The surface this nanobody covers on its target, a bacterial DUF6794 domain-containing protein, is mostly helical. Acidic side chains line one side of a hydrophobic patch, and a stretch of glycines and small polar residues runs along the other, with loops forming the rim.

The target sequence is: MTDMPAEPWPQTLEEAVESIMAELSQEDKITVRNTPREDLIRFHHGWGTGIRNSFGLWQGNQALLQACNSTFPDDASMVIIEAVWEQLQSS

The starting nanobody, a 120-residue VHH, is: QVQLQESGGGLVQPGGSLRLSCAASGLTFSSYDASWYRQAPGKERELVATTTSIGGRTQYADSVKGRFTISRDNAKNTVSLQMNSLKPEDTAVYYCNLANFRTVLEGDYWGQGTQVTVSS

Here is the predicted structure of the unmutated complex.
């Protein structure tokens, strides 16, 4: 029997973005908004590490990986970070 | 200042057990997801186990499921990894990591590592 944890993780890109947006402070949002797209890789460690660990990207959240068109958690977390960044540009 | 200190590594025979511990200071430990990573010589660092700050969820790499157990004690600011039925392929430096997806203003934090050697 394959024992998977219960799935409270976001399973879509939209759900992942909503979960992150609910947790970021205004200072965090300003920081992300003001970061040029080409510099978002700077978040790969720290924030990106937290995303990969908390959203189960290493531990079987295949739905979210697929939603990010990614086979690797590192790539998926960057898709999520870019999506958050894109949302913050529209305000 | 944030400090993470691993302990509990050592030499052990195949089939043996070790318990790793990571003590954290200089932060609100209960706010962080805590993980163990390992890195064998010539290989990339890999995630072994995670315990989340909210909900108490634990997650494991397939290679260690059923053999390793991660736990945390927020009162003592520690995360531990009980490693049973050890195999030579578990030989690596083990690192604890604290990360928080709720903020972009901090990096993650890493310990210095503790060596685990499983030899026949």
């Amino acid at each position: 029997m394959t024992d998977m944890p219960a799935e409270p993780w976001p399973q879509t890109l939209e759900e992942a973005v909503e979960s992150i947006m609910a947790e970021l402070s205004q200072e965090d949002k300003i920081t992300v908004r003001n970061t040029p797209r080409e510099d978002l890789i700077r978040f790969h460690h720290g924030w990106g590490t937290g995303i990969r660990n908390s959203f189960g990207l290493w531990q079987g959240n295949q739905a979210l990986l697929q939603a990010c068109n990614s086979t690797f958690p590192d790539d998926a977390s960057m898709v999520i970070i870019e999506a958050v960044w894109e949302q913050l540009q529209s305000s | 200042q944030v400090q993470l200190q691993e302990s509990g590594g050592g030499l052990v025979q195949p089939g043996g057990s070790l318990r790793l511990s990571c003590a954290a200071s200089g932060l609100t430990f209960s706010s962080y997801d805590a993980s163990w990573y390992r890195q064998a010589p010539g290989k990339e660092r890999e995630l072994v186990a995670t315990t989340t700050s909210i909900g108490g969820r634990t997650q494991y790499a397939d290679s260690v499921k059923g053999r390793f157990t991660i736990s945390r004690d927020n009162a003592k600011n520690t995360v531990s990894l009980q490693m049973n039925s050890l195999k030579p392929e578990d030989t690596a430096v083990y690192y604890c990591n604290l990360a928080n997806f709720r903020t972009v203003l901090e990096g993650d934090y890493w310990g210095q590592g503790t060596q685990v050697t499983v030899s026949s």

Nothing here has been measured: the structures and all effects on binding are a model's predictions. Residues are numbered sequentially along each chain, not by an antibody scheme.

The binder's CDR3 lays F101 and V104 on the hydrophobic patch, while its CDR1, CDR2 and framework reach target N53, S54 and the loops. Each mutant is built on, and compared with, the best design so far, called the reference.

## N100L in CDR3

Would the N100L mutant be preferred over the reference for engaging the target? No, the reference is predicted to bind better.

Binder N100 only grazes target W47 and G50, yet with leucine there the nanobody cannot be placed confidently. Such light contacts do not explain the loss. The position is next to binder F101, so a branched, hydrophobic side chain may disturb the loop that presents that ring.

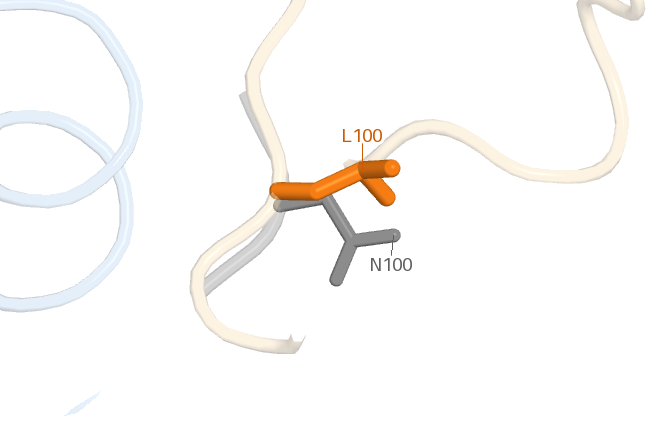
Close-up of N100L, with the old side chain gray and the new one orange; target residues, blue in other close-ups, are too distant to be drawn. These views use one predicted model apiece and draw its polar contacts as dashes; the description keeps to bonds found in a majority of the models.

## G107D in CDR3

What is the verdict on G107D: tighter, looser or the same? About the same, by prediction.

Binder G107 brushes target G46, and aspartate extends that faint contact to target H45. Elsewhere, the backbone of binder Q59 gains a hydrogen bond to the target's own Q59. There seems to be room for a side chain at 107, but this one brings no clear advantage, and glycine stays.

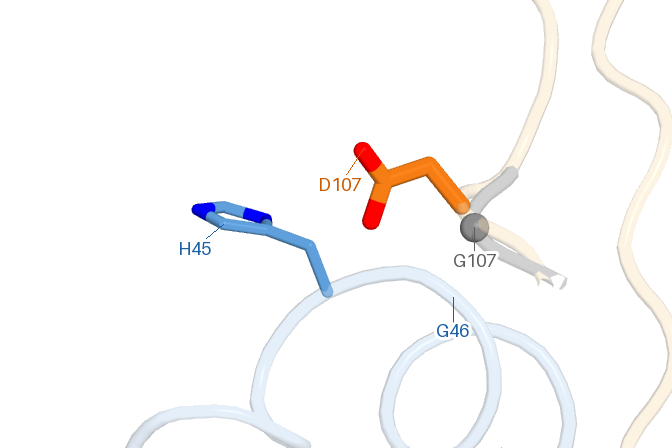
G107D, shown with target H45 and G46.

## L105P in CDR3

How does L105P affect binding? Unfavorably: binding is expected to suffer.

Binder L105 rests against target E27 and T31, whereas the proline mutant has no reliable bound arrangement. Proline shortens the side chain's reach and restricts the backbone, and either could matter right beside binder V104.

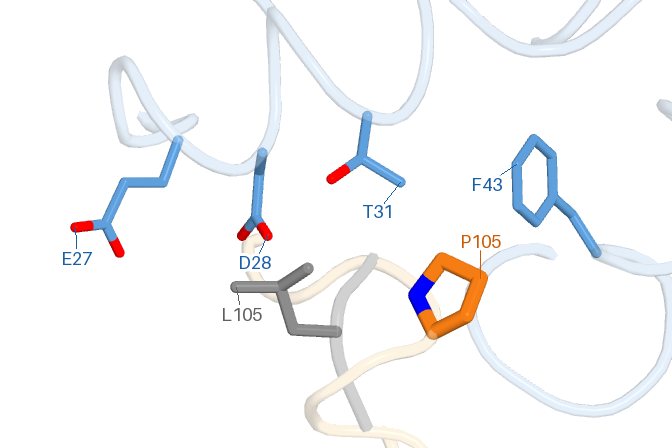
L105P, shown with target E27, D28, T31 and F43.

## R102H in CDR3

Would R102H make a stronger or a weaker binder? Weaker, the model predicts.

Binder R102 lies against target E23 and forms a salt bridge with it. With histidine, the complex is too uncertain to read contacts from. Histidine is shorter and mostly uncharged at neutral pH, which plausibly makes it a poorer partner for glutamate.

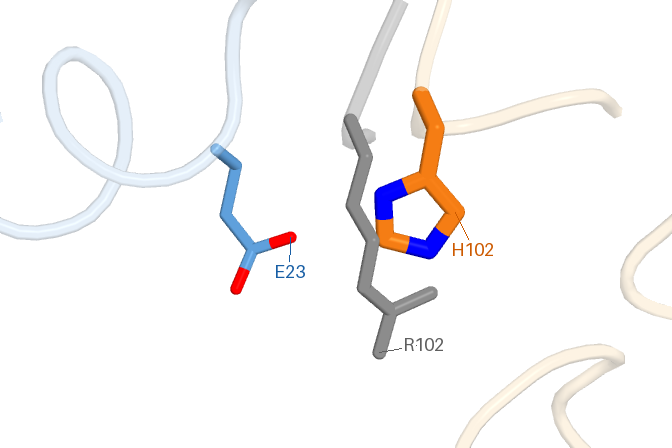
R102H, shown with target E23.

## E106L in CDR3

Would E106L hurt the nanobody's hold on the target? No, it is predicted to help, and this mutant becomes the reference.

Glutamate and leucine alike only skim target G46 and W47, and binder R102 even loses its salt bridge to target E23, so the contacts do not account for the gain. Removing a negative charge from a loop that faces an acidic surface may help, or leucine may favor the loop's bound shape.

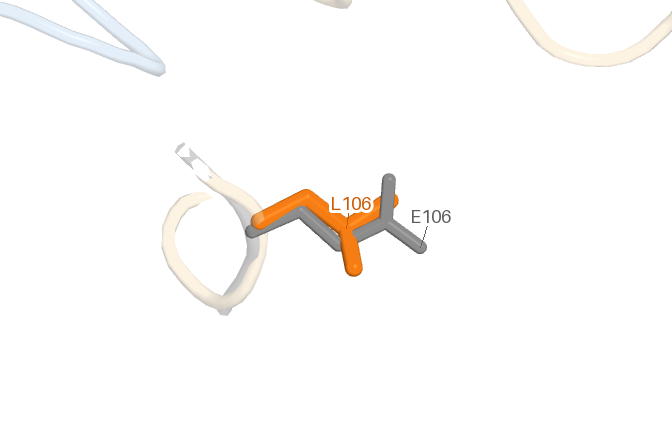
Close-up of E106L, with no target residue near enough to be drawn.

## L105D in CDR3

Is there any binding benefit from L105D? None; it is a predicted liability.

Leucine's contacts with target E27 and T31 disappear, and aspartate finds no lasting partner. Binder D108 also stops packing against target G46. A short, charged side chain is probably a poor substitute for leucine's nonpolar surface, especially near the carboxylates of target E27 and D28.

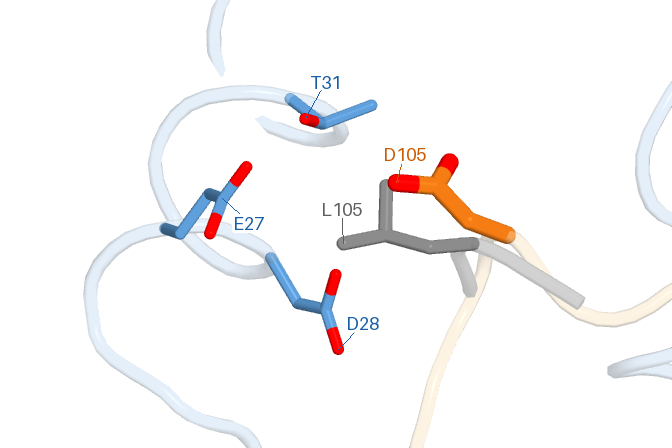
L105D, shown with target E27, D28 and T31.

## R102K in CDR3

Would the R102K mutant be preferred over the reference? No, neither is predicted to bind better, so arginine stays.

In the current reference, arginine leans on target E23 without a salt bridge, and lysine does likewise. Set beside the histidine result, this suggests that length and positive charge matter more than arginine's particular head group.

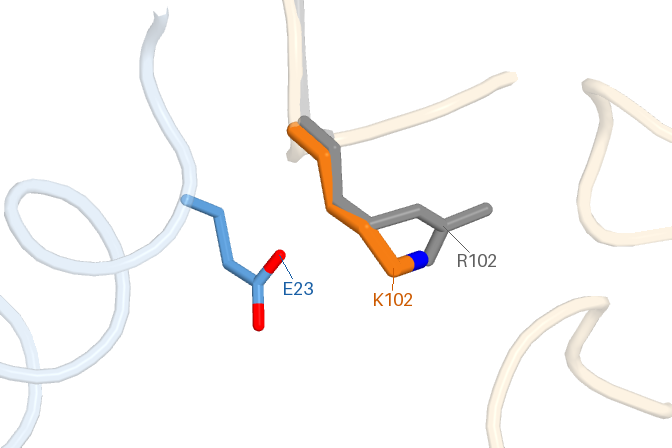
R102K, shown with target E23.

## N97H at the base of CDR3

Is binding tighter, looser or the same with N97H? Far looser, according to the model.

In the reference, binder N97 hydrogen-bonds to target N53. The histidine mutant yields no trustworthy placement. Binder S35 and Y37 have also been partners of that asparagine from the start, so a ring in place of the smaller amide may upset a closely fitted polar network.

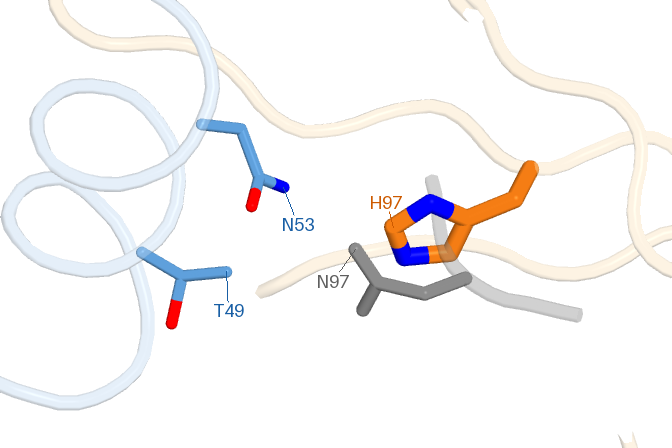
N97H, shown with target T49 and N53.

## N100S in CDR3

What effect does N100S have on binding? A favorable one: predicted binding improves, and the reference now carries E106L+N100S.

Like asparagine, serine makes only glancing contact with target G46, W47 and G50, so no new interaction explains the result. Since leucine does worse here, a reasonable inference is that a small polar residue lets this part of the loop settle more comfortably.

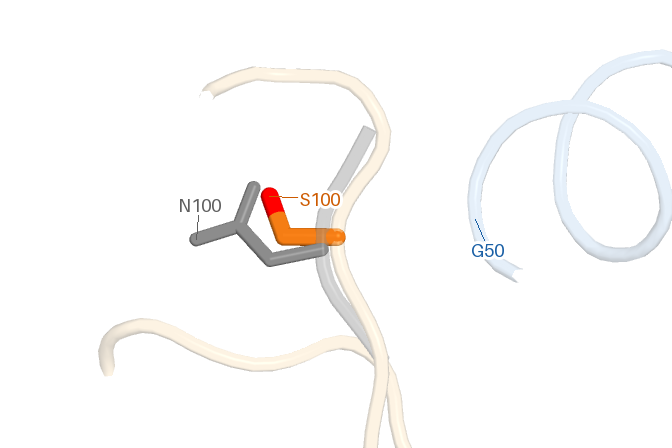
N100S, shown with target G50.

## S35F in CDR1

With S35F, would the binder be stronger or weaker? It is expected to be weaker.

The hydroxyl of binder S35 hydrogen-bonds to target N53. Phenylalanine presses against the same residue but cannot keep that bond. Nonpolar bulk at this spot apparently does not repay the target's amide for the loss of a polar partner.

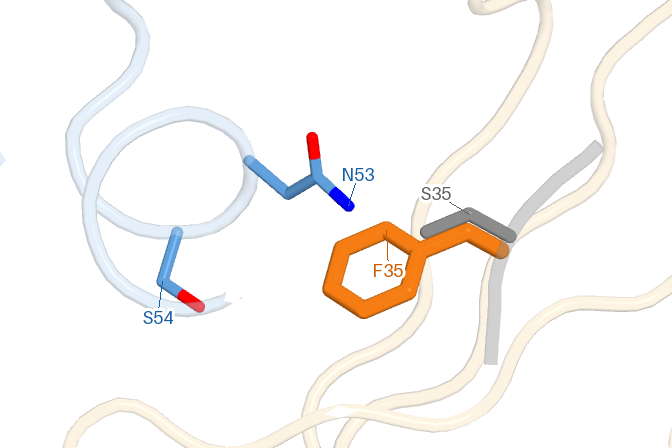
S35F, shown with target N53 and S54.

## L105N in CDR3

Would L105N hurt how the binder sticks? Yes, it is predicted to hurt.

In this reference, leucine lies across target E27, D28 and T31. Asparagine trades that packing for a hydrogen bond to D28. Because a neutral amide loses as well as aspartate and proline, charge repulsion cannot be the whole story, and leucine's hydrophobic fit is the likelier common thread.

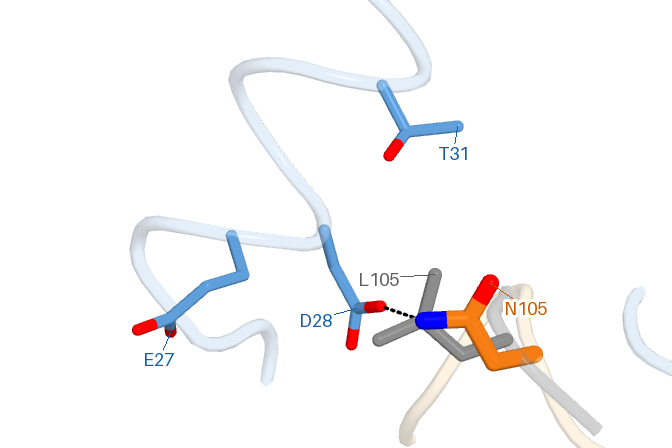
L105N, shown with target E27, D28 and T31.

## R102S in CDR3

Does R102S bring any benefit? None; the model makes it a large liability.

Serine still touches target E23, as arginine does, while binder D108 loses its packing against target H45. Simply reaching E23 appears not to be enough. Arginine and lysine may offer an attraction to this acidic region that persists even without a salt bridge.

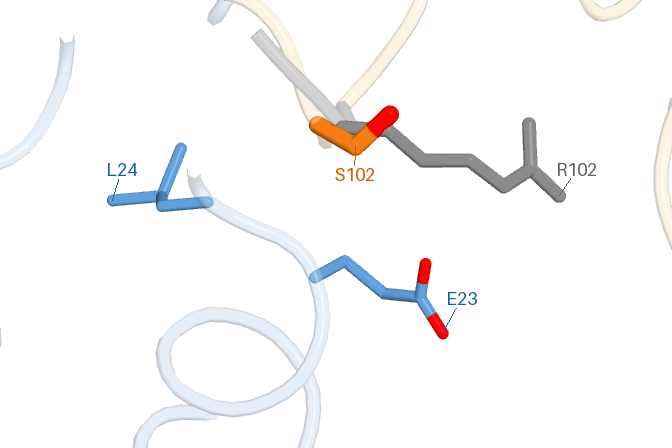
R102S, shown with target E23 and L24.

## R102F in CDR3

Would the R102F mutant engage the target better than the reference? No, the reference is predicted to bind far better.

Arginine's contact with target E23 gives way to a complex with no dependable geometry. Phenylalanine supplies bulk, but it is rigid and uncharged. With histidine and serine also losing and only lysine holding level, the position seems to call for a long, flexible cation.

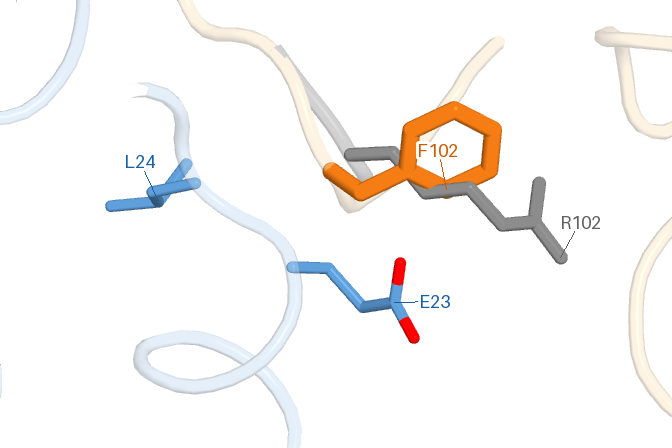
R102F, shown with target E23 and L24.

## F101P in CDR3

Does F101P leave binding tighter, looser or unchanged? Looser, by prediction.

Binder F101 nestles among target E23, G50, I51, S54 and F55, and its backbone hydrogen-bonds to target W47. Proline keeps that bond and still meets G50, I51 and S54, but no longer reaches E23 or F55. The likely cost is a hydrophobic site left partly empty.

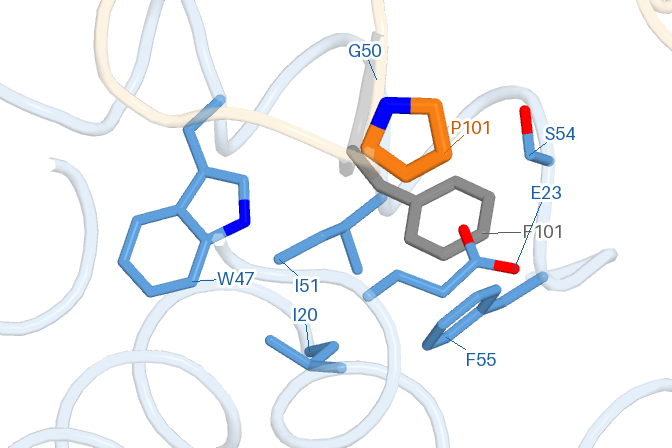
F101P, shown with target I20, E23, W47, G50, I51, S54 and F55.

## D108T in CDR3

How would you characterize the effect of D108T? Strongly unfavorable: computed binding suffers badly.

Binder D108 sits against target H45, G46 and T49, hydrogen-bonding to the G46 backbone and to T49. Threonine retains only the packing on G46. Farther away, binder Y37 loses its packing against target N53, while binder Q59 gains some against target Q59. The carboxylate probably pins this end of CDR3 in a way that threonine's hydroxyl cannot.

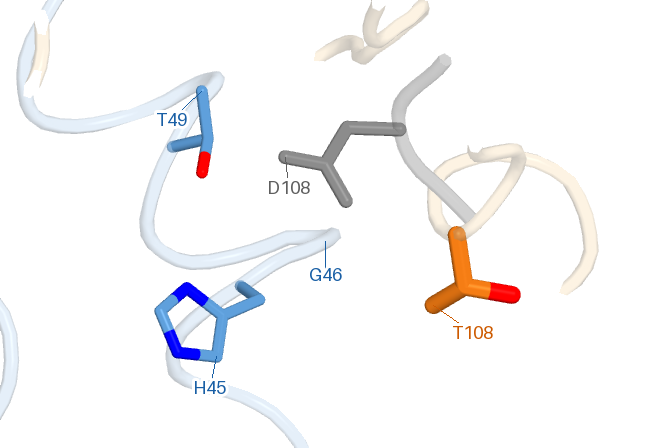
D108T, shown with target H45, G46 and T49.

## R57F in CDR2

Would you call the R57F mutant a stronger or a weaker binder? Weaker, in the model.

Binder R57 has no consistent target partner in this reference, whereas phenylalanine reaches target P5, near the N-terminus. The added contact does not explain a loss. Perhaps this peripheral position is exposed enough to suit a charged side chain better than an aromatic one.

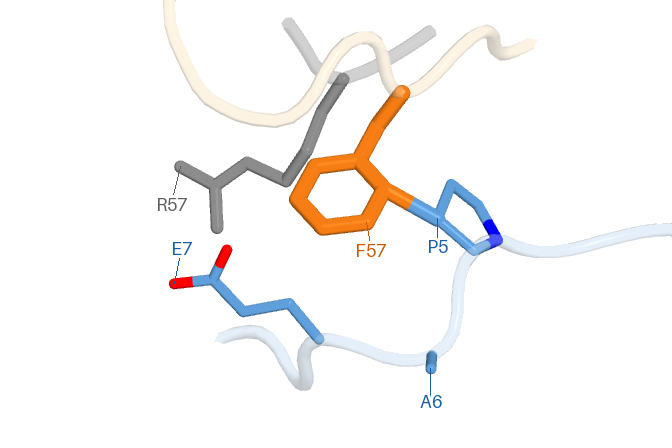
R57F, shown with target P5, A6 and E7.

## T50Y in CDR2

Would T50Y hurt the binder's grip? No, it is predicted to help a great deal, and the mutation is carried forward.

Binder T50 scarcely reaches target N53. Tyrosine lies against target N53 and S54 and hydrogen-bonds to S54. Binder Q59 also gains hydrogen bonds to the backbone of target N53 and to target Q59, although binder D33 loses its bond to S54. The ring seems to fill unused space while its hydroxyl suits the polar surface. Unlike S35F, it adds bulk without taking a hydrogen bond away from N53.

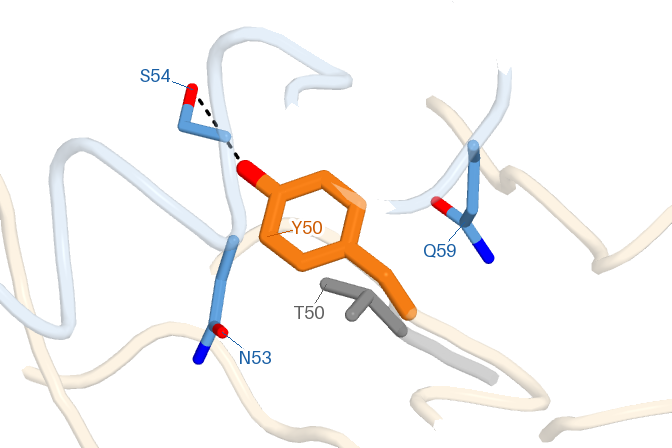
T50Y, shown with target N53, S54 and Q59.

## The resulting design

The best design is T50Y+N100S+E106L. It is predicted to bind far better than the starting nanobody, and its interface is modelled with confidence.

Its sequence is: QVQLQESGGGLVQPGGSLRLSCAASGLTFSSYDASWYRQAPGKERELVAYTTSIGGRTQYADSVKGRFTISRDNAKNTVSLQMNSLKPEDTAVYYCNLASFRTVLLGDYWGQGTQVTVSS

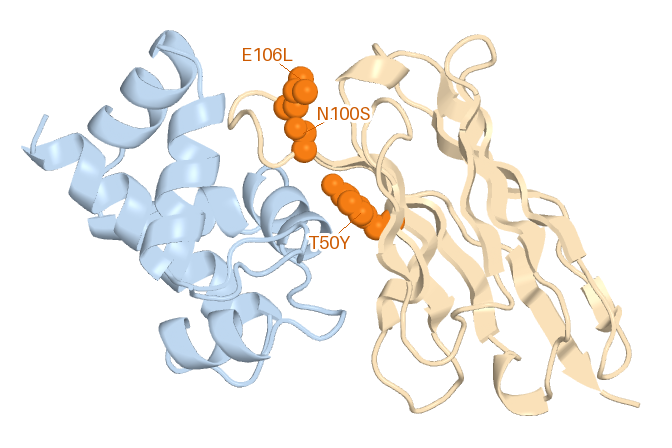
The whole final complex, with the target pale blue, the binder pale orange and the side chains changed by T50Y+N100S+E106L as orange spheres.

## What this target wants

On the hydrophobic patch and its edge, the predictions favor an aromatic ring at binder position 101 and leucine at 105. Binder V104 packs into the same region, and both it and T103 hydrogen-bond to target D28, while binder L47 covers target W58 and Q59. These three positions are not varied, so their importance rests on contacts alone.

The preferred charge depends on location. Binder position 102 does best with arginine or lysine facing target E23, and 108 with aspartate bonding to target G46 and T49. At 106, leucine is favored over glutamate, and at 100 serine does best, although neither position makes much contact.

Around target N53 and S54, the predictions favor keeping the binder's hydrogen-bonding S35, Y37 and N97 and adding tyrosine at 50. They argue against rings at binder positions 35, 57 and 97, proline at 101 or 105, leucine at 100, short polar residues at 105, and losing the charge at 102 or 108.